Mutating a minibinder against threonylcarbamoyl-AMP synthase

The target is bacterial threonylcarbamoyl-AMP synthase.

Target sequence: MILGGGILAYPTESVFGLGCDPLNPQAVFRLLRLKQRPVSKGLILIASDFNQLQPFIDQLPSQQLEPVIQSWPGPHTWVLPAAPTLPFWLRGDHSGIAVRVTNHPLAAALCRASGRPLVSTSANRSNHPPARNALQVRLCCGGEIDMILHGATQGLAQPTSIRDALTGIILRS

Starting binder: MREFKTFLFQLNGGQVIALVDEDGLIRFLFLGRGGKDERPKVLKNPKNANEASVQKIAEELAEKLKLTNTRPVPIDD

Predicted starting complex, target first:
Amino acid sequence: MILGGGILAYPTESVFGLGCDPLNPQAVFRLLRLKQRPVSKGLILIASDFNQLQPFIDQLPSQQLEPVIQSWPGPHTWVLPAAPTLPFWLRGDHSGIAVRVTNHPLAAALCRASGRPLVSTSANRSNHPPARNALQVRLCCGGEIDMILHGATQGLAQPTSIRDALTGIILRS
Amino acid sequence: MREFKTFLFQLNGGQVIALVDEDGLIRFLFLGRGGKDERPKVLKNPKNANEASVQKIAEELAEKLKLTNTRPVPIDD
């Protein structure tokens, strides 16, 4: 399903996410259209481990990488340098890519099953609160996605933090 | 659009995702160290599906396929 270009909803650390194969541009643009999100903004990738992320990122000094690795698995998103070959539909107009090694058990297992990172964005329409359960996903987005996986979020009250790995600047707390 | 009850558990040192759809079809993803293995199974009473009943079906299927004493083998390589 995911590698075939499907869009799925699944629970994450705080809210339900919408995900798809990051290397399938038709799926990514379907998702951007649903979210009314310009491609220029870029997207977040979640993974089951750092090795899955390596093809999508460029090198950075180990001093800057160490705090990133030490925060994972966990609800911490980092902007890392994007690989030179990273598709524009993931990077947008940025030189970096937002990535996370998730500690949500089901989300991590989905990444393992697909064999690569997943695109991850909140399950909501523009200016609406993100869905926190499968019913809310069905009501918000059910007509435009292919699968809803029932399950519990981990109950995190706030979205994951976002930090820039090169500068250390907090982009979202 | 399809909805699934999801179950996640450990079996024989590997991870298993079970997806149970509205019609009672269950899909098992047996996740090894480098891959996955899918085995469809029809669940007789999908409304009564819970982790224990789904795990028992996975154990029975794994035994029939002789997965009990072997590491799940990746099939994507």

All structures and changes in binding here come from computation, not measurement.

1. What happens when the binder's Leu8 goes to Ala and Lys36 to Phe? Prediction: computed binding drops sharply. Leu8 rests on target Pro105 and Ala109, and Lys36 hydrogen-bonds to the backbone of target Ala113. The variant has no reliable pose, and either mutation could be responsible.

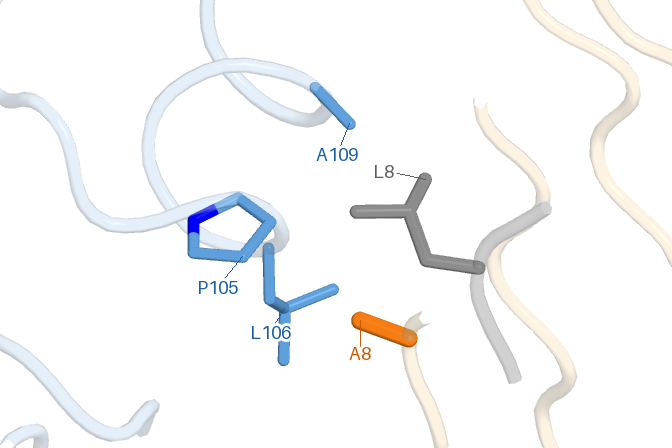
Leu8 to Ala near target Pro105 and Ala109, with the old side chain gray, the new one orange and target residues blue. The close-ups each come from a single predicted structure, whose polar contacts are dashed; the discussion ignores those that don't recur across predictions.

2. How does Leu19 to Lys fare in the binder's second strand? Prediction: it ranks far worse. Leu19 grazes target Met147 and Leu149. No convincing complex forms with lysine, perhaps because a charge is costly beside these hydrophobic residues.

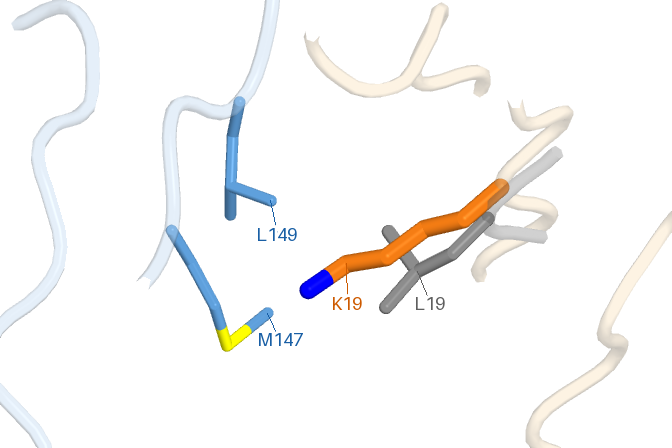
Leu19 to Lys, overlaid on the earlier pose, near target Met147 and Leu149.

3. What about Arg2 to Leu, Glu3 to Val and Gln15 to Met? Prediction: a much weaker binder is expected. In the baseline, Arg2 pairs with the target's backbone, Glu3 forms a salt bridge with target Arg138, and Gln15 hydrogen-bonds to target Arg112. Nonpolar side chains cannot replace those last two bonds, which may explain the uncertain pose.

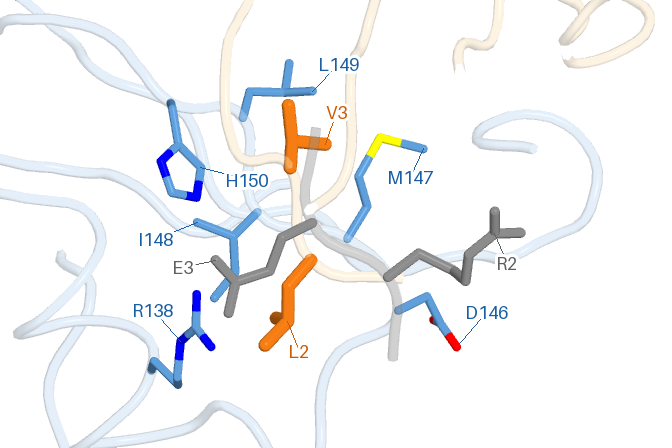
Glu3 to Val and Arg2 to Leu near target Arg138, Asp146 and Ile148.

4. What do Arg2 to Glu, Glu3 to Tyr and Phe4 to Asp do? Prediction: together they are strongly deleterious. Phe4 lies against target Met147 and Leu149 while its backbone pairs with that strand. Aspartate probably suits this greasy patch poorly, but the variant cannot be placed reliably and no mutation is isolated.

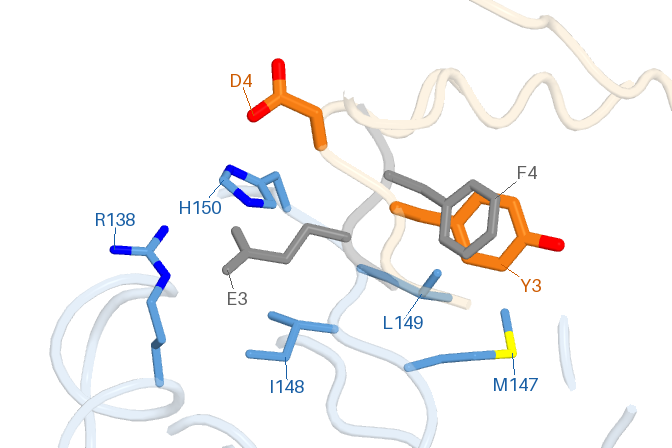
Glu3 to Tyr and Phe4 to Asp, overlaid on the earlier pose, near target Arg138, Met147 and Leu149.

5. Does Gln15 to Asp change things? Prediction: computed binding goes down. The hydrogen bond to target Arg112 becomes a salt bridge, which looks favorable, so the contacts do not explain the loss.

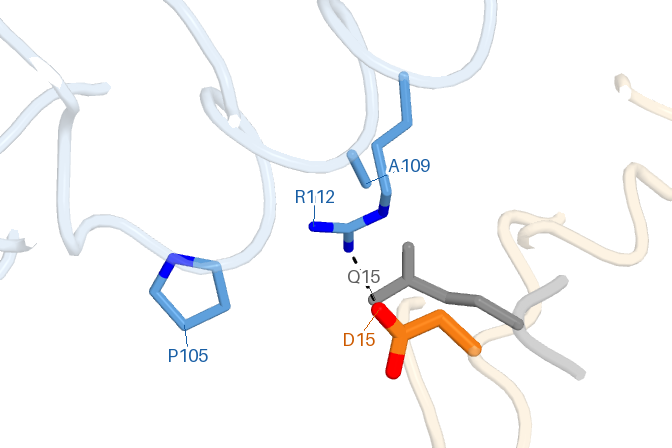
Gln15 to Asp beside target Arg112.

6. What comes of Asp76 to His, in the binder's tail? Prediction: it ranks better and becomes the baseline. Neither residue touches the target consistently here, leaving the reason unclear.

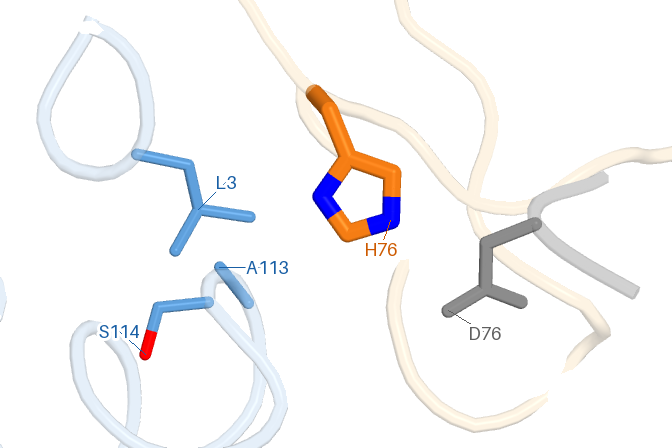
Asp76 to His, with the old binder overlaid on the new pose and target Leu3, Ala113 and Ser114 drawn.

7. How does Gln15 to Asp fare with His76 present? Prediction: modelled affinity is again lower, so Gln15 stays. The salt bridge to target Arg112 forms again. Possibly it does not repay the cost of stripping water from a short, charged side chain.

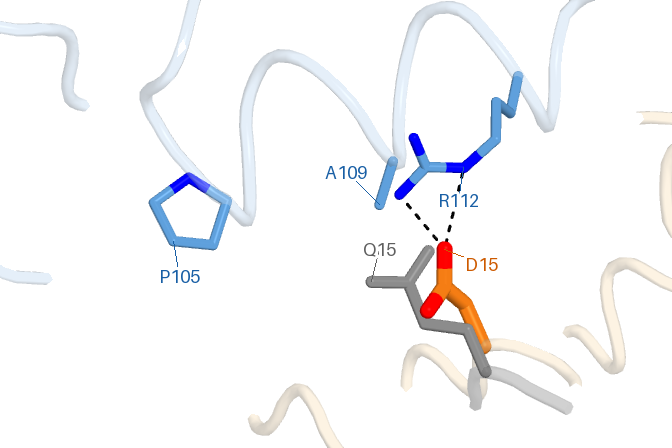
Gln15 to Asp near target Pro105, Ala109 and Arg112.

8. What about Thr6 to Glu with Leu8 to Met? Prediction: the pair ranks far worse. Thr6 touches target Leu106 and hydrogen-bonds to the backbone of target His150, while Leu8 covers target Pro105 and Ala109. A charge may be unwelcome here, though there is no trustworthy pose to check.

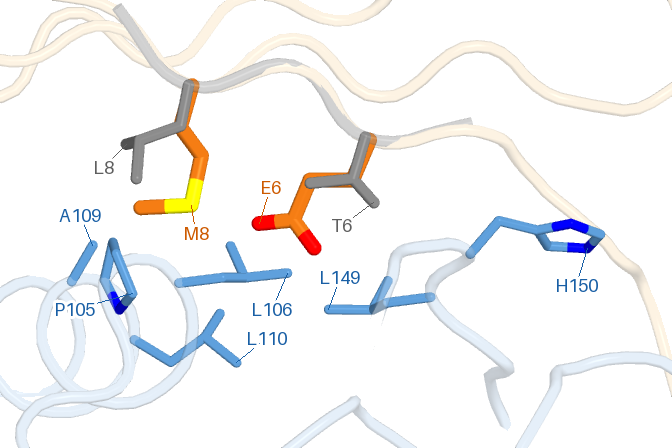
Thr6 to Glu and Leu8 to Met, overlaid on the earlier pose, near target Pro105, Leu106 and His150.

9. What follows from Thr6 to Pro, Ile17 to Leu and Gly32 to Ile? Prediction: computed binding goes up, and all three are kept. Pro6 gives up threonine's hydrogen bond but touches target Leu106 and His150, Leu17 sits more loosely, and Ile32 reaches target Arg112 and Ala113. The binder shifts: Leu19 meets target Leu149, Phe30 meets target Ile2 and Ala113, and Leu31 leaves Ala113. The broader packing plausibly outweighs the losses.

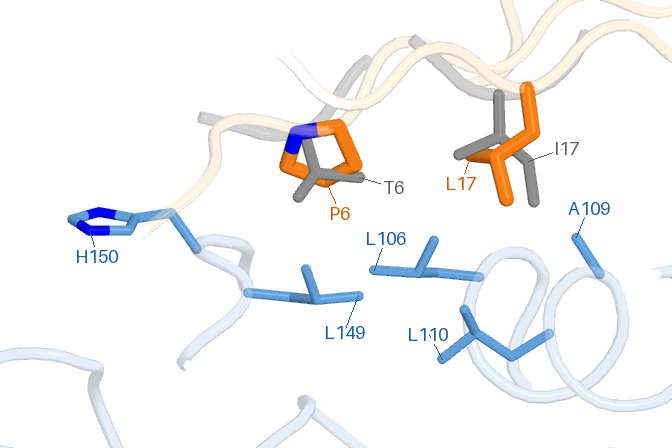
Thr6 to Pro and Ile17 to Leu near target Leu106, Ala109 and His150.

10. How does Phe30 to Val compare? Prediction: a far weaker binder is expected. The ring spans target Ile2 and Ala113, whereas valine only brushes Ala113. It seems too small to fill the space.

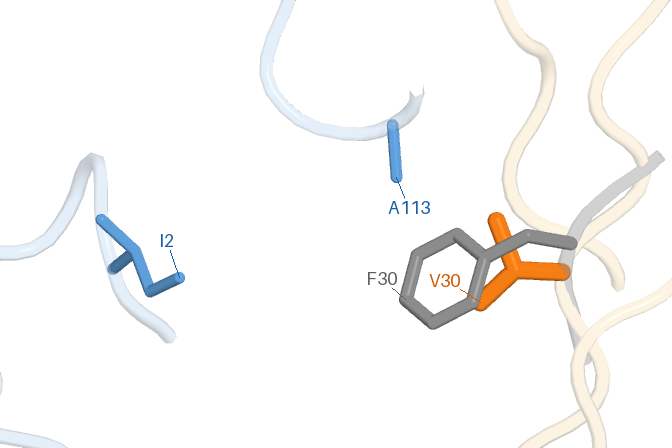
Phe30 to Val beside target Ile2 and Ala113.

11. What do Asp37 to Ser and Thr70 to Val do? Prediction: modelled affinity is much higher, making this the baseline. Ser37 keeps the contact with target Ala113 and adds a hydrogen bond to its backbone. Position 70 makes no lasting contact either way, but binder Val73 now meets target Pro105, and Ile75 moves from there to target Leu106. The new bond is an attractive explanation, though neither mutation is tested alone.

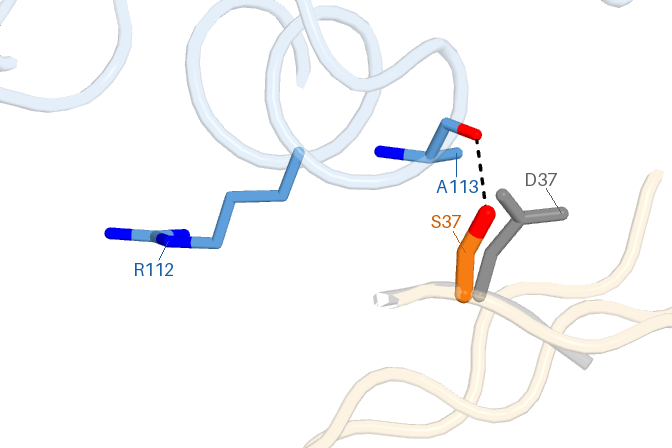
Asp37 to Ser beside target Arg112 and Ala113.

12. And Phe30 to Tyr with Ile75 to Pro? Prediction: computed binding falls steeply. Tyr30 keeps target Ala113 but loses Ile2. Pro75 loses both the packing against target Leu106 and a backbone hydrogen bond with target Ala152, perhaps because proline lacks an amide hydrogen.

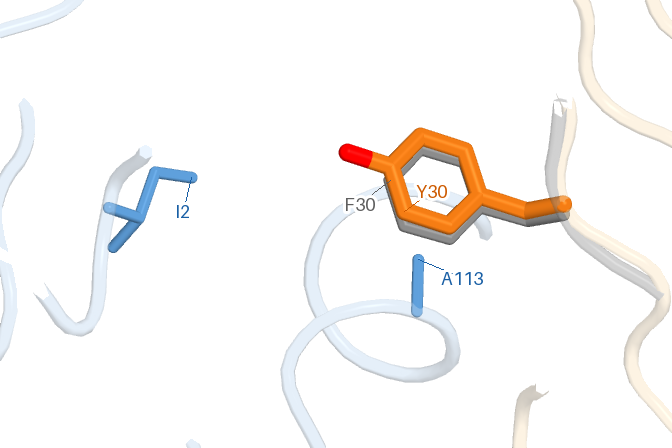
Phe30 to Tyr beside target Ile2 and Ala113.

13. What happens with Pro6 to Thr and Gln15 to Glu? Prediction: the pair is roughly neutral, and the baseline stands. Thr6 regains its bond to the backbone of target His150, and Glu15 forms a salt bridge with target Arg112. These bonds may add little, or the mutations may offset each other.

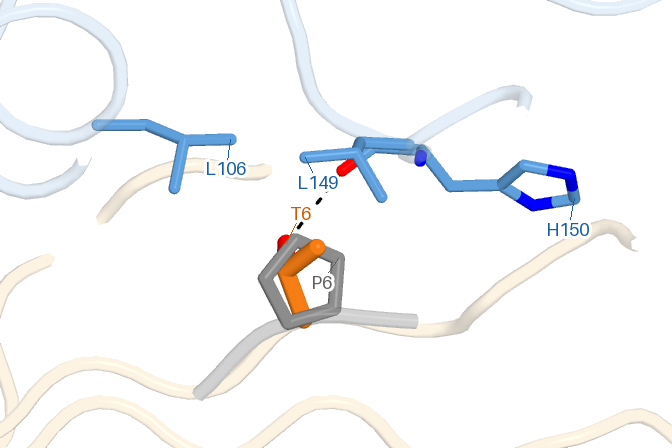
Pro6 to Thr near target Leu106, Leu149 and His150.

14. How do Glu3 to Trp, Leu17 to Phe and Ser37 to Met fare? Prediction: the variant ranks worse. Both rings touch more of the target, but the salt bridge to its Arg138 and the hydrogen bonds to its His150 and Ala113 vanish. Extra bulk apparently does not compensate.

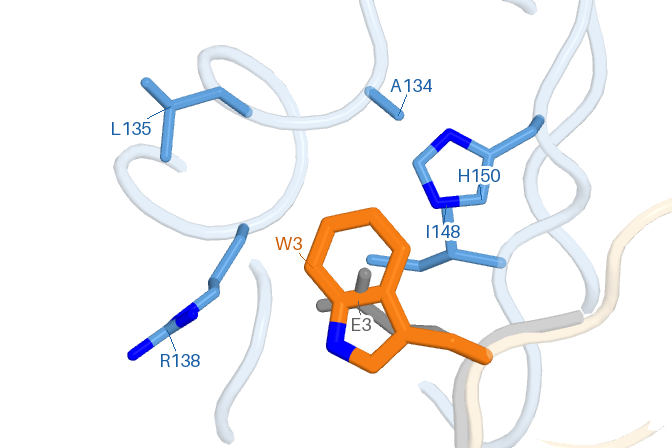
Glu3 to Trp near target Ala134, Arg138, Ile148 and His150.

15. What about Ile75 to Trp and Asp77 to Met? Prediction: modelled affinity is lower. Trp75 spreads over target Pro105, Leu106, His150 and Gly151 but loses the backbone bond with target Ala152, a possible cause. Residue 77 only skims Ala152 in either form.

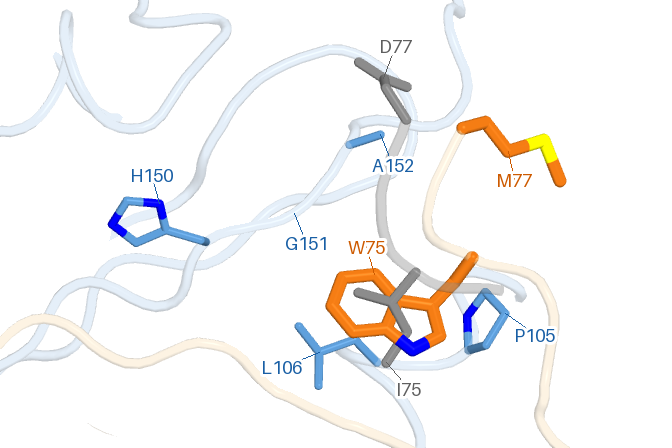
Ile75 to Trp and Asp77 to Met near target Pro105, Leu106 and Ala152.

16. What comes of Phe4 to Tyr, Leu8 to His and Leu17 to Met? Prediction: the combination is deleterious. All three keep their target partners, so the contacts offer no clear cause. Greater polarity at positions 4 and 8 may suit the hydrophobic surface less well.

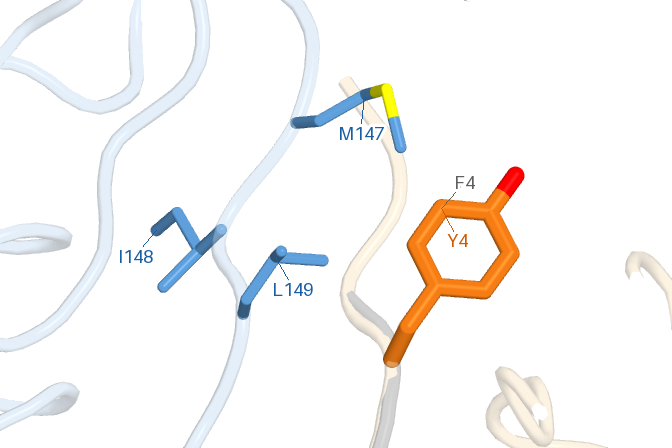
Phe4 to Tyr beside target Met147, Ile148 and Leu149.

17. What does Arg2 to Tyr do? Prediction: computed binding is about unchanged, and Arg2 stays. Both residues bond to target Asp146 and Ile148 through the backbone, which probably makes the side chain less important.

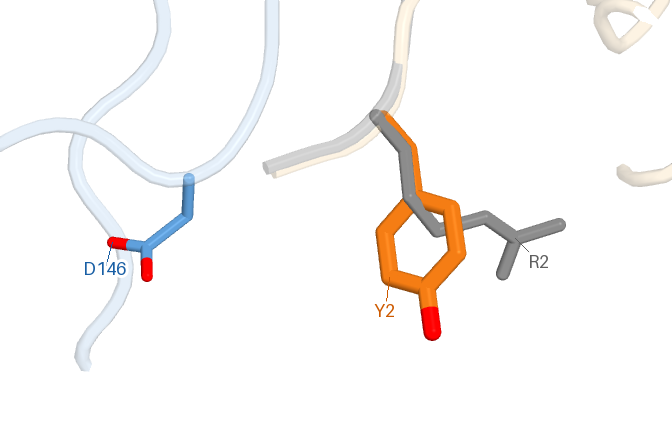
Arg2 to Tyr beside target Asp146.

18. How do Pro6 to Arg, Phe28 to Met and Ile75 to Val compare? Prediction: they rank far below the baseline. Pro6 and Ile75 both touch target Leu106, while Phe28 grazes target Met147. Arginine may crowd position 6, but without a dependable pose the cause stays open.

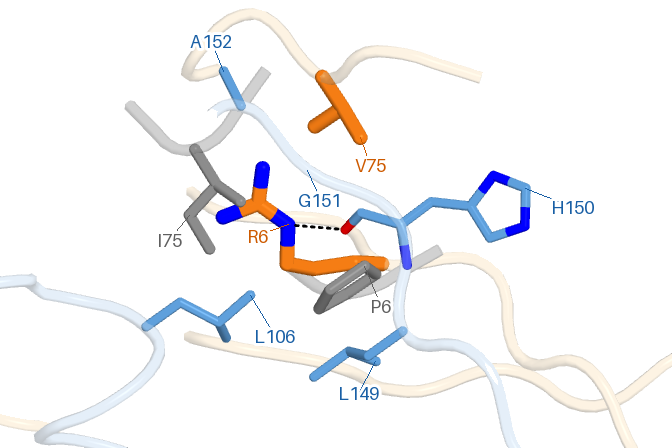
Pro6 to Arg and Ile75 to Val near target Leu106, His150 and Ala152.

The best design is the one from step 11, which ranks far better than the start and has a confidently predicted interface. It carries Thr6 to Pro, Ile17 to Leu, Gly32 to Ile, Asp37 to Ser, Thr70 to Val and Asp76 to His.

Final binder: MREFKPFLFQLNGGQVLALVDEDGLIRFLFLIRGGKSERPKVLKNPKNANEASVQKIAEELAEKLKLTNVRPVPIHD

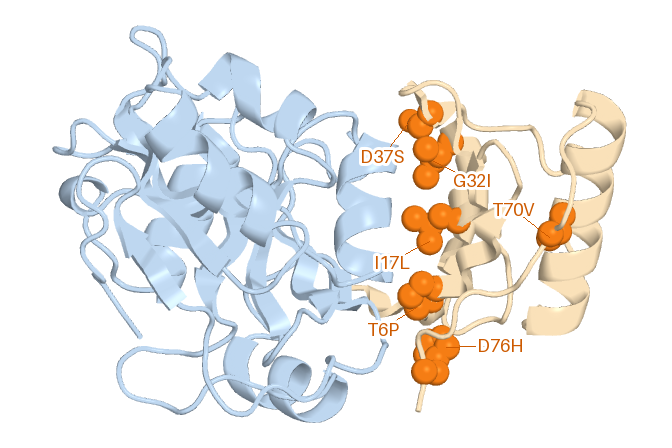
The final complex, with the target pale blue, the binder pale orange and side chains that differ from the start as orange spheres.

So what does this target want? The predictions favor a binder whose first strand pairs with the target's backbone through positions 2 and 4, with Glu3 facing target Arg138. Hydrophobic side chains carry much of the rest: Phe4 and Leu19 on the target's strand, Leu8, Leu17 and Ile32 on its helix, and Phe30 spanning its Ile2 and Ala113. At the edges, the predictions favor a small hydrogen-bonding Ser37, Gln15 beside target Arg112, and Ile75 with its backbone bonded to target Ala152. Position 6 appears to accept proline or threonine.

Single mutations argue against lysine at binder position 19, aspartate at 15 and valine at 30. Combined mutations suggest, less firmly, avoiding charges at 4 and 6, and bulky residues that gain contact at the expense of existing hydrogen bonds.